# Fitting a minibinder to an archaeal metallopeptidase domain

A surface that mixes oily and charged groups asks for two kinds of chemistry at once. Its nonpolar side chains favour close, dry contact, while its charges need either water or a partner. The site explored here, on a peptidase M10 metallopeptidase domain-containing protein from a Candidatus Bathyarchaeota archaeon, posed that problem with aromatic and aliphatic strand residues alongside a helix carrying lysine and arginine.

Target sequence: MGCINLLTINQEFREEDLVEVILSALRYFPNELWDGINYIGNINIEYDFKINFRGEIYGAFLFKSLMENVRRFKKIFEIENILVALTCDPVVVSHYRFEKGNFKRINNLVRDYMCEDLGIISLFNVDEETSVRIAAHGLGHSQGLPHHSEPIDLMYVGLLNGSRLIEEGFCRECRVKLERKVTRI

Starting 68-residue minibinder: MDGKYIDFEDLEEFLKAFEGLSLEEKIKRLDKYMKKEGVSKEEREALLEMFKKGKIDVMDIKWAVDLR

Predicted complex (target, then binder):
């Protein structure tokens, strides 16, 4: 399965803590699923704009631009296994909503985007316990786990709502899927 | 600003389907997608106009539909 390649963005002096978040998330998974974490390092990227969040100003990334930068990084450095980009800065998705013949621009915060070979996680305004759960949820997506509409396990679509989960980690169905990724007959 | 949780599990597969397509082919596929998702004719025409002008791309249209 190979290693998870971890890249931190604008997180100088927090690298050890952030690696530990991912390591903690891996404890929810079968031990053999990955060979470990390959921490690539920290890069600094210029913020795309600023947001006001609860009276404070933060530099922020546009998700689209950040995704393009991370995808380019993966290609240039020929990273074969999943590359996870992790920041504590806000990542924003902008989209258009059509109302009364006009478009209104709507901005939302992104917590994670994970596909098989690339991931982006923003831990902006997230405590340590929640950070671990977000990381585990995202890595679950990278292995093909779908959302649950009910608060069954870490794959609950409303994970950040504070709802109590039936399973602390992954439910039986999800665990079976993960074990299949590891085992050969 | 809302803290909306965004799932992009199918974003890469969606984008791959547009690689190598002409502008006309992209427009046709986008209109079909928007129709399937129940987007009004007025909104589809407005989005496609912006797309033809290069003001938005395939990803912007997917988000305009999915995050409605």
């Amino acid at each position: 399965m190979g290693c998870i390649n971890l890249l931190t963005i604008n997180q100088e002096f927090r690298e050890e803590d952030l690696v530990e978040v991912i390591l903690s998330a891996l404890r929810y998974f079968p031990n053999e699923l990955w060979d470990g974490i390959n921490y690539i390092g920290n890069i600094n990227i210029e913020y795309d704009f600023k947001i006001n969040f609860r009276g404070e100003i933060y530099g922020a990334f546009l998700f689209k631009s950040l995704m393009e930068n991370v995808r380019r990084f993966k290609k240039i450095f020929e990273i074969e296994n999943i590359l996870v980009a992790l920041t504590c800065d806000p990542v924003v998705v902008s989209h258009y909503r059509f109302e009364k013949g006009n478009f209104k621009r709507i901005n939302n915060l992104v917590r994670d985007y994970m596909c098989e070979d690339l991931g982006i996680i923003s831990l902006f305004n997230v405590d340590e316990e929640t950070s671990v759960r977000i990381a585990a949820h995202g890595l679950g997506h990278s292995q093909g786990l779908p959302h649950h509409s009910e608060p069954i396990d870490l794959m609950y679509v409303g994970l950040l709502n504070g709802s109590r989960l039936i399973e602390e980690g992954f439910c039986r169905e999800c665990r079976v899927k993960l074990e299949r990724k590891v085992t050969r007959i | 600003m809302d803290g909306k949780y965004i799932d992009f599990e199918d974003l890469e597969e969606f984008l791959k389907a547009f690689e190598g397509l002409s502008l006309e082919e992209k427009i046709k596929r986008l209109d079909k997608y928007m129709k399937k998702e129940g987007v009004s004719k007025e909104e589809r025409e407005a989005l496609l106009e912006m797309f033809k002008k290069g003001k938005i791309d395939v990803m912007d249209i997917k988000w305009a539909v999915d995050l409605r």

All structures and binding changes here came from computer prediction, and none was measured at the bench.

In the starting model, the binder's N-terminal tail lay along target N107 to D112, and its first helix met target Y113. Its third helix rested on target F98 and F103, and its fourth faced target F63, K64 and V93. Each trial applied a few swaps to the reference, meaning the best design up to that point, beginning with this one.

## 1. E43L and W63N

E43L with W63N gave a large loss in predicted affinity. In the reference, binder E43 in the third helix lay against target F98, and binder W63 in the fourth covered target F63, K64 and V93. The variant had no reliable bound arrangement to inspect. A small polar amide may have been a poor cover for that largely oily patch, though E43L could have shared the blame.

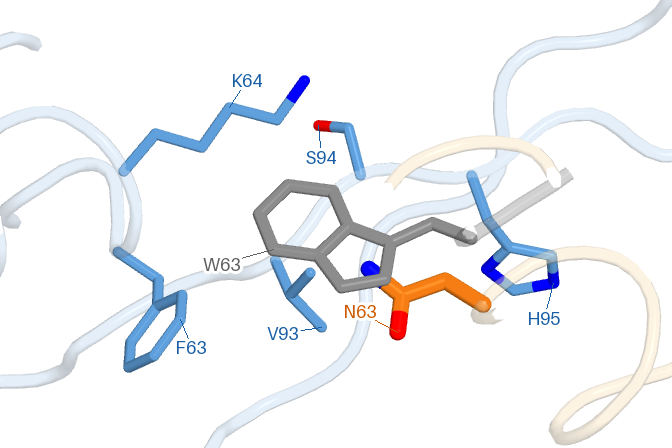
W63N near target F63, K64 and V93, with the old side chain in gray, the new one in orange and target residues in blue. Dashes in these pictures mark polar contacts in a single prediction; the text goes by what most predictions agree on, which may be fewer bonds.

## 2. E42P, E43Q and I56V

The E42P, E43Q, I56V variant was one to drop, with weaker predicted binding. Binder Q43 still met target F98, and loop residue V56 still met target Y96, but P42 only grazed the F98 ring that E42 had leaned on. Proline lacks a backbone NH and may also have disturbed the third helix.

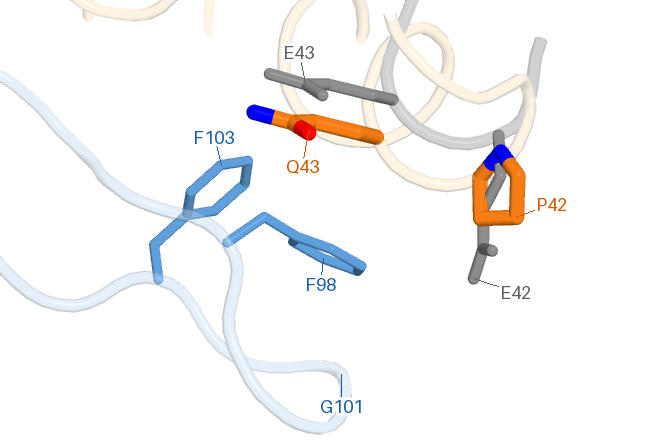
E42P and E43Q beside target F98, G101 and F103.

## 3. M1N and E43M

Here was the deal with M1N and E43M: the variant was predicted to bind worse. At the tip of the tail, binder M1 had nestled among target I51, V92 and N107 to L109, whereas N1 merely brushed N108 and L109. Binder M43 kept the contact with target F98, so the loss of methionine's long, oily reach at the tip seemed the likelier cause.

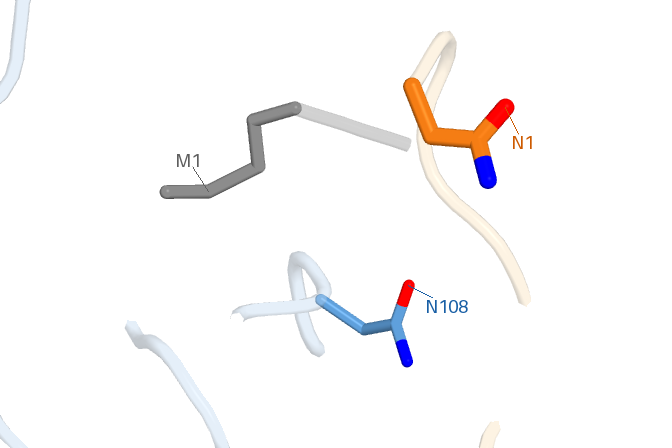
M1N near target N108, with the old binder laid onto the new pose.

## 4. D2E and W63L

Under D2E and W63L, the predicted interaction was favoured, and this variant became the reference. Binder L63 only skimmed target V93, S94 and H95, a lighter touch than tryptophan's, and E2 gave up the faint tail contacts of D2. Binder M1 also left target V92.

However, the backbone of binder L67 gained a hydrogen bond to target H95. Perhaps a smaller, still nonpolar side chain let the fourth helix settle differently, but neither swap was tested alone.

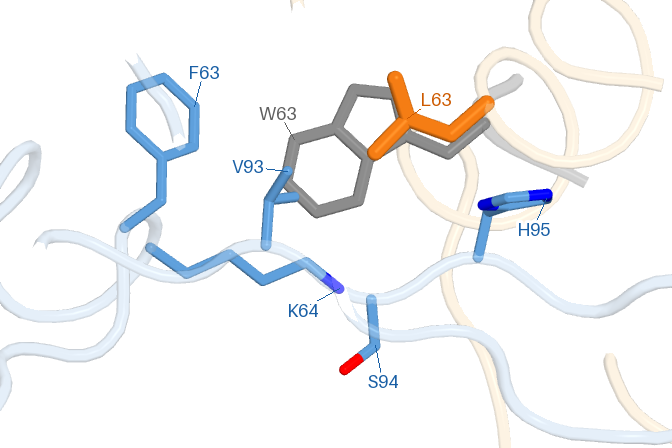
W63L near target F63, K64, V93 and H95.

## 5. K4A, E9R and E43M

K4A, E9R and E43M led to a loss in predicted affinity. Binder R9 in the first helix reached target H141, where E9 had made no lasting contact, and M43 stayed on target F98. But the backbone hydrogen bond between binder K4 and target L109 disappeared with A4, as did the one from binder L67 to target H95. Those losses may have outweighed the new contacts.

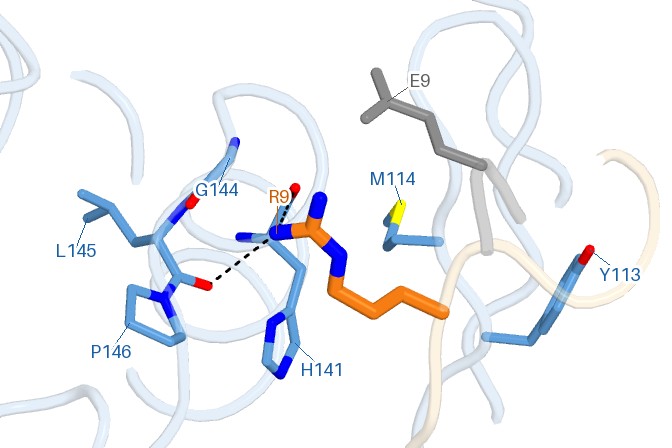
E9R near target Y113, M114 and H141, with the old binder laid onto the new pose.

## 6. F8A and M59Q

The F8A, M59Q variant was set aside, with far weaker predicted binding. Binder F8 had only grazed target Y113 and H141, while the smaller A8 tucked against Y113, M114 and C115. In the fourth helix, binder Q59 kept methionine's contact with target K64 but not with F63. The binder's L67 hydrogen bond also went, though these changes did not clearly explain so large a fall.

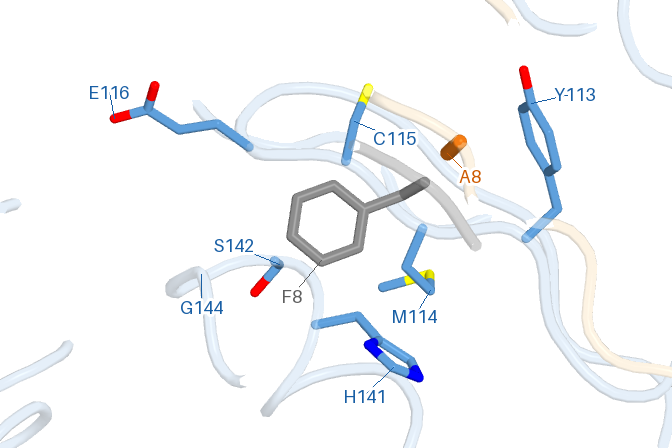
F8A near target Y113, M114, C115 and H141.

## 7. F8A and K16R

For F8A with K16R, the story was much weaker predicted binding. Binder A8 again sat against target Y113 to C115, and first-helix position 16 held no steady contact as either lysine or arginine. The tail gained backbone hydrogen bonds to target L109 and R111, while binder E12 moved from target C115 to Y113 and the L67 bond was lost. The added hydrogen bonds did not add up to a better model.

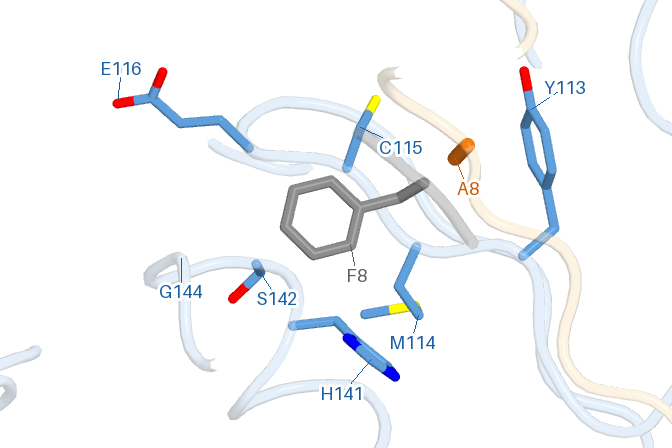
F8A beside target Y113, M114 and C115.

## 8. L11F and E43M

With L11F and E43M, the predicted interaction was strongly disfavoured. Binder F11 kept leucine's place on target Y113 and added a backbone hydrogen bond to it, while M43 remained on target F98. The binder's L67 bond was lost again, but the contacts otherwise offered little explanation. Removing the charge at position 43 may have mattered in a way they did not reveal.

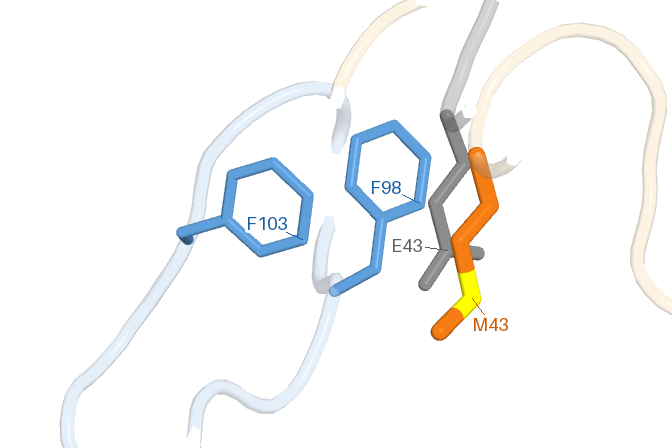
E43M beside target F98 and F103.

## 9. K16R and M59Q

K16R plus M59Q lowered predicted affinity. The binder shifted on the target, and this time its R16 formed a salt bridge with target D117. Binder Q59 touched target K64 without methionine's contact to F63, and binder E12 lost its hydrogen bond to target Y113. The new charge pair apparently did not pay for the rearrangement.

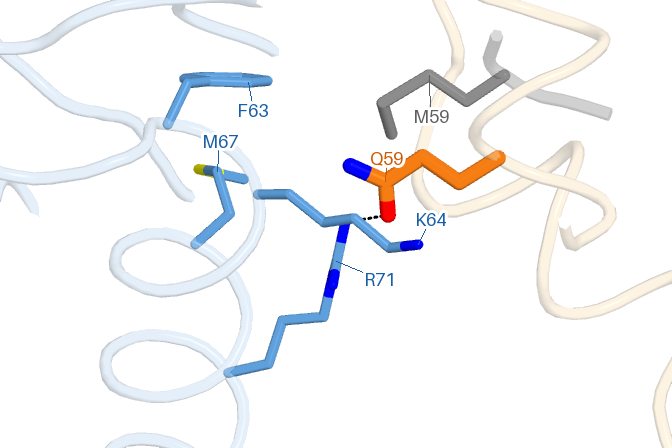
M59Q near target F63, K64, M67 and R71.

## 10. F8A, E9R and L11F

The F8A, E9R, L11F variant was a drop, predicted to bind less well. All three swaps lay in the binder's first helix: A8 fitted against target Y113 to C115, R9 brushed target C115 and G144, and F11 replaced leucine on target Y113. Binder E12 traded target C115 for Y113. Nothing in these contacts clearly accounted for the decline.

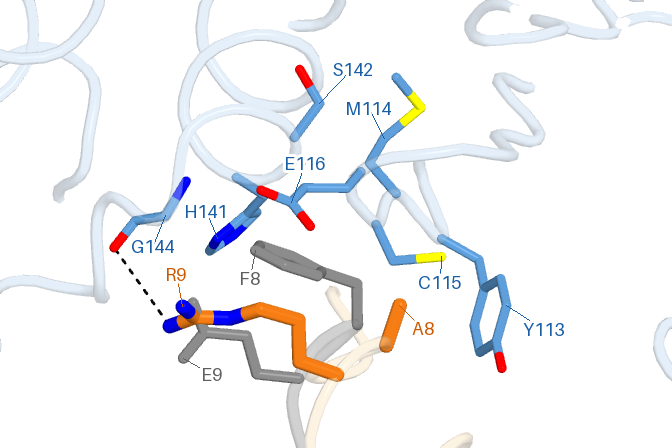
F8A and E9R near target Y113, C115, H141 and G144.

## 11. E9R, D10V and L11F

The upshot of E9R, D10V and L11F was far poorer predicted binding. Binder R9 met target H141, F11 stayed on target Y113, and position 10 had no steady contact before or after. The cause may have lain within the binder, since aspartate suits the start of a helix better than branched valine does.

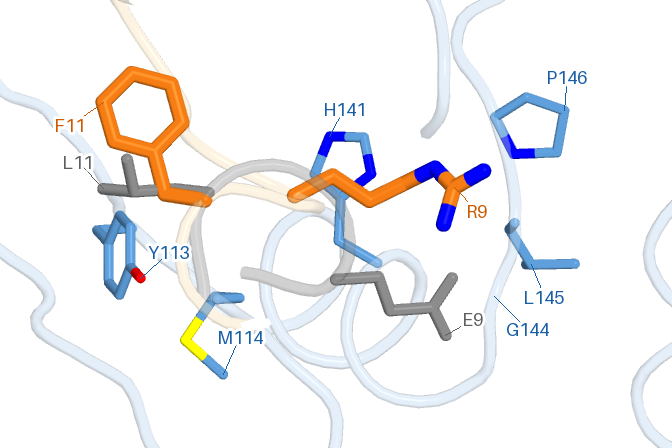
E9R and L11F near target Y113 and H141, with the old binder laid onto the new pose.

## 12. G3V and F8A

Under G3V and F8A, the predicted interaction was favoured, and both swaps passed into the reference. Binder G3 had made no lasting contact, but V3 lay against target L109, R111 and L160, and A8 took its familiar place on target Y113 to C115. The pose shifted, bringing binder Y5 onto target H141 and giving binder E2 backbone hydrogen bonds to target N108 and L109.

F8A had appeared only in losing variants until then, so valine plausibly helped by anchoring the tail, although it was never tried alone. The bond from binder L67 to target H95 was lost here too, so it was evidently dispensable.

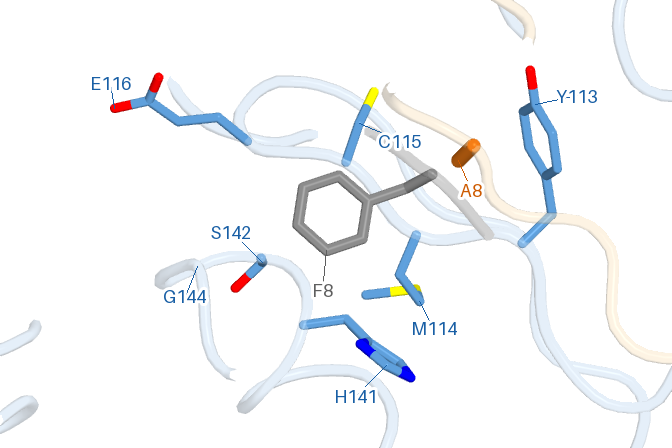
F8A among target Y113, M114, C115 and H141.

## 13. I6V and E9F

I6V with E9F brought a steep loss in predicted affinity. Binder I6 had spanned target F63, V93 and Y113. The shorter V6 kept Y113 but otherwise turned to target V110 and D112. Binder F9 pressed more firmly on target C115 than E9 had, while A8 left it.

Binder Y5 also left target H141 and H147, and binder K4 came close to the like charge of target R97. Together, these changes suggested a tail pulled out of place.

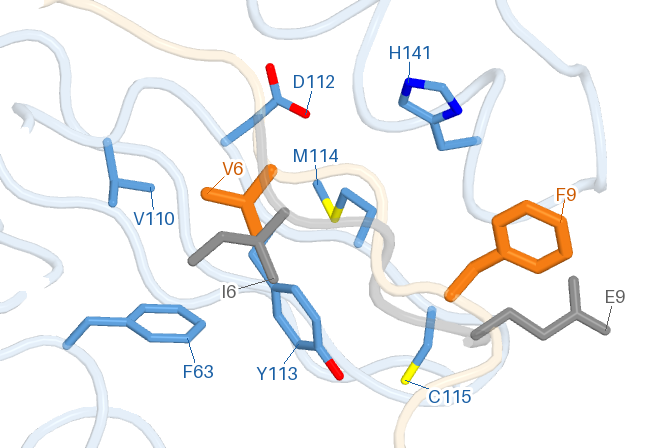
I6V and E9F near target F63, V110, Y113 and C115.

## 14. E9R, L11F and M59Q

The E9R, L11F, M59Q variant was a keeper, predicted to bind better, and became the reference. Binder R9 brushed target C115 much as E9 had, and F11 stayed on target Y113. Binder Q59 kept target K64 while giving up F63 and M67, and binder L63 gained contact with K64.

An aromatic ring suits a tyrosine neighbour, and glutamine suits a lysine, but each of these swaps had also appeared in losing variants. Their value probably depended on the combination, or on the pose that came with V3 and A8.

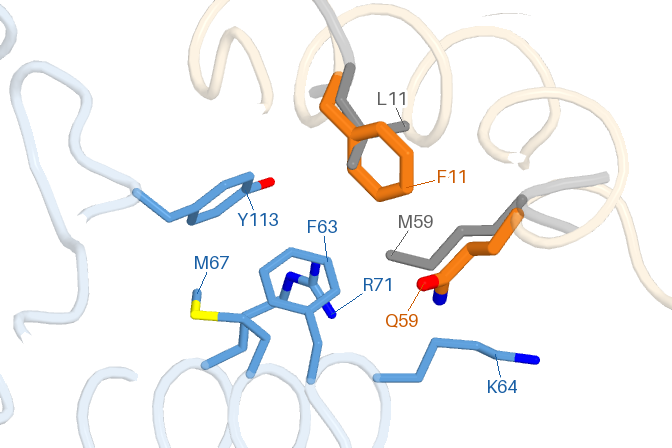
M59Q and L11F near target F63, K64, M67 and Y113.

## 15. I6K, E12Q and E43K

Here was the deal with I6K, E12Q and E43K: predicted binding was far worse, and no trustworthy pose emerged. Lysine brought a charge to binder position 6, which had occupied the nonpolar patch of target F63, V93 and Y113. Binder Q12 lacked the charge that had paired with target R71, and binder K43 reversed the charge beside target F98. Any of these could have contributed.

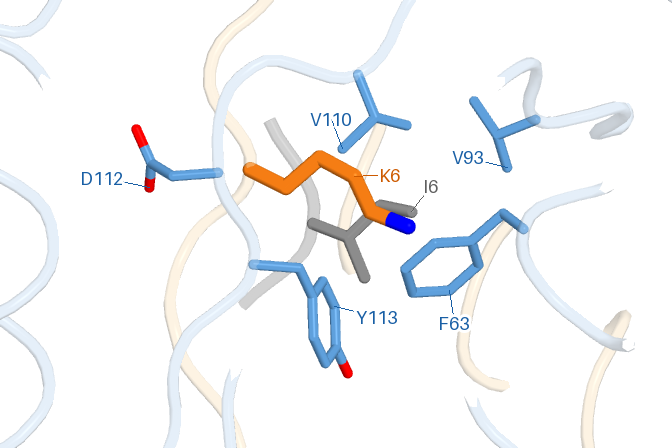
I6K near target F63, V93 and Y113.

## 16. V3L and Q59R

With V3L and Q59R, the predicted interaction was heavily disfavoured. Binder L3 retained target L109 and L160 but lost valine's contact with R111, and binder Y5 slid off target H141. Binder R59 made no steady contact, and both it and L63 parted from target K64. Repulsion between arginine and that lysine was a plausible contributor.

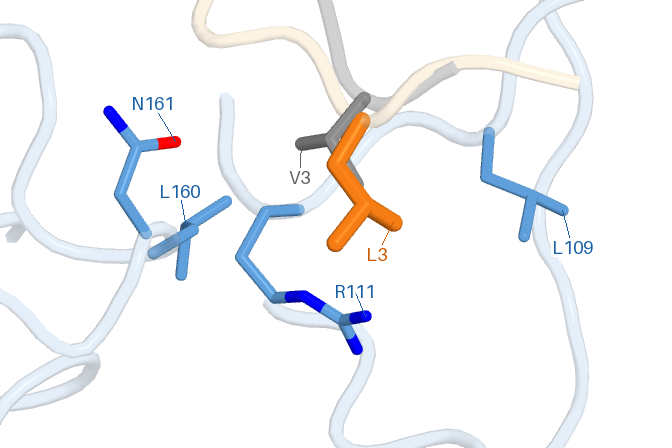
V3L near target L109, R111 and L160.

## 17. A8I, F11Y and L47F

A8I, F11Y and L47F produced a large loss in predicted affinity. Binder Y11 added target F63 to its Y113 contact, and F47 in the third helix added target Y96 to F103. But binder I8 kept only target Y113, losing M114 and C115. In the tail, V3 left target L160 and Y5 left target H141 and H147. The extra bulk may have levered the tail away.

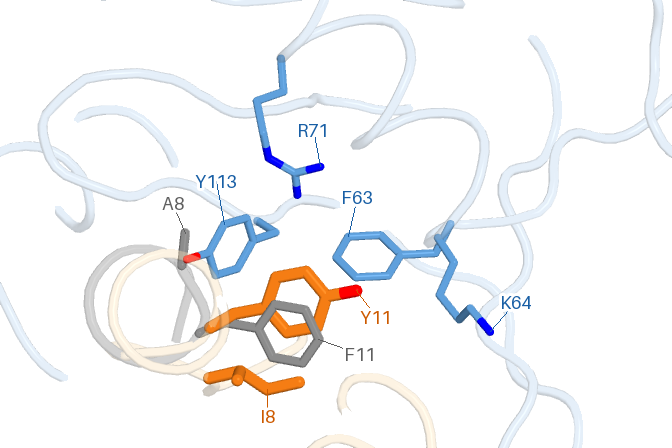
A8I and F11Y near target F63 and Y113, with the old binder laid onto the new pose.

## 18. E12M and L67A

The E12M, L67A variant was one to discard, with far weaker predicted binding and no dependable pose. Binder E12 had formed a salt bridge with target R71 and a hydrogen bond to Y113, and methionine's side chain was suited to neither role. Binder A67 lacked the reach with which leucine had met target V93 and H95. The two effects could not be separated.

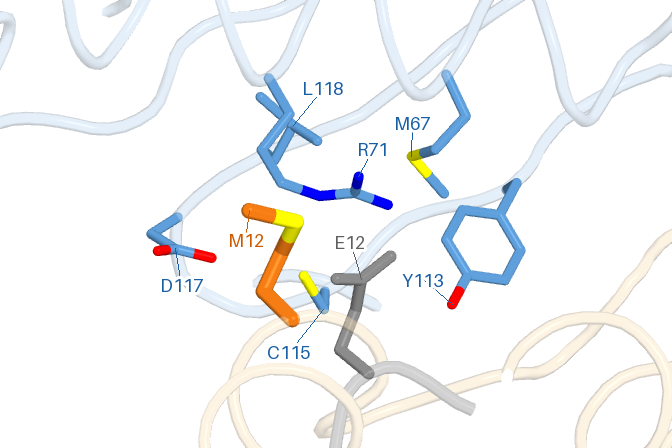
E12M near target R71, Y113 and C115.

## The final design

The best design overall came from trial 14 and carried D2E, G3V, F8A, E9R, L11F, M59Q and W63L. It had a confidently modelled interface and was predicted to bind far better than the start.

Final sequence: MEVKYIDARDFEEFLKAFEGLSLEEKIKRLDKYMKKEGVSKEEREALLEMFKKGKIDVQDIKLAVDLR

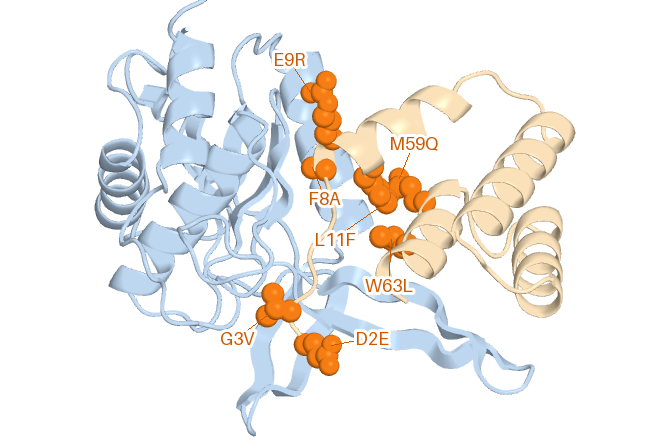
The final complex, with the target in pale blue, the binder in pale orange and side chains that differ from the start as orange spheres.

## What this target wants

The predictions favoured a closely fitted tail, held by backbone hydrogen bonds to target L109 and by nonpolar side chains. Binder M1 reached target I51 and L109, V3 met L109, R111 and L160, Y5 lay on H141 and H147, and I6 spanned F63, V93 and Y113. With that tail in place, the first helix did best with a small residue at position 8, phenylalanine at 11 against target Y113, and glutamate at 12 pairing with target R71.

Around target K64, the models favoured acidic binder residues at 57 and 60, with neutral glutamine at 59. Leucines at binder positions 63 and 67 covered target V93. Binder E42 and E43 lay on target F98, with A46, L47 and M50 on F103 and I56 on Y96.

Because swaps always came in groups, the warnings were tentative. The predictions argued against polar residues at binder positions 1, 6 and 63, proline at 42, and a positive charge facing target K64. Once the tail was anchored, they also discouraged resizing V3 or I6 and enlarging A8. Every variant that replaced binder E12 or E43 fared worse, so both glutamates looked worth keeping.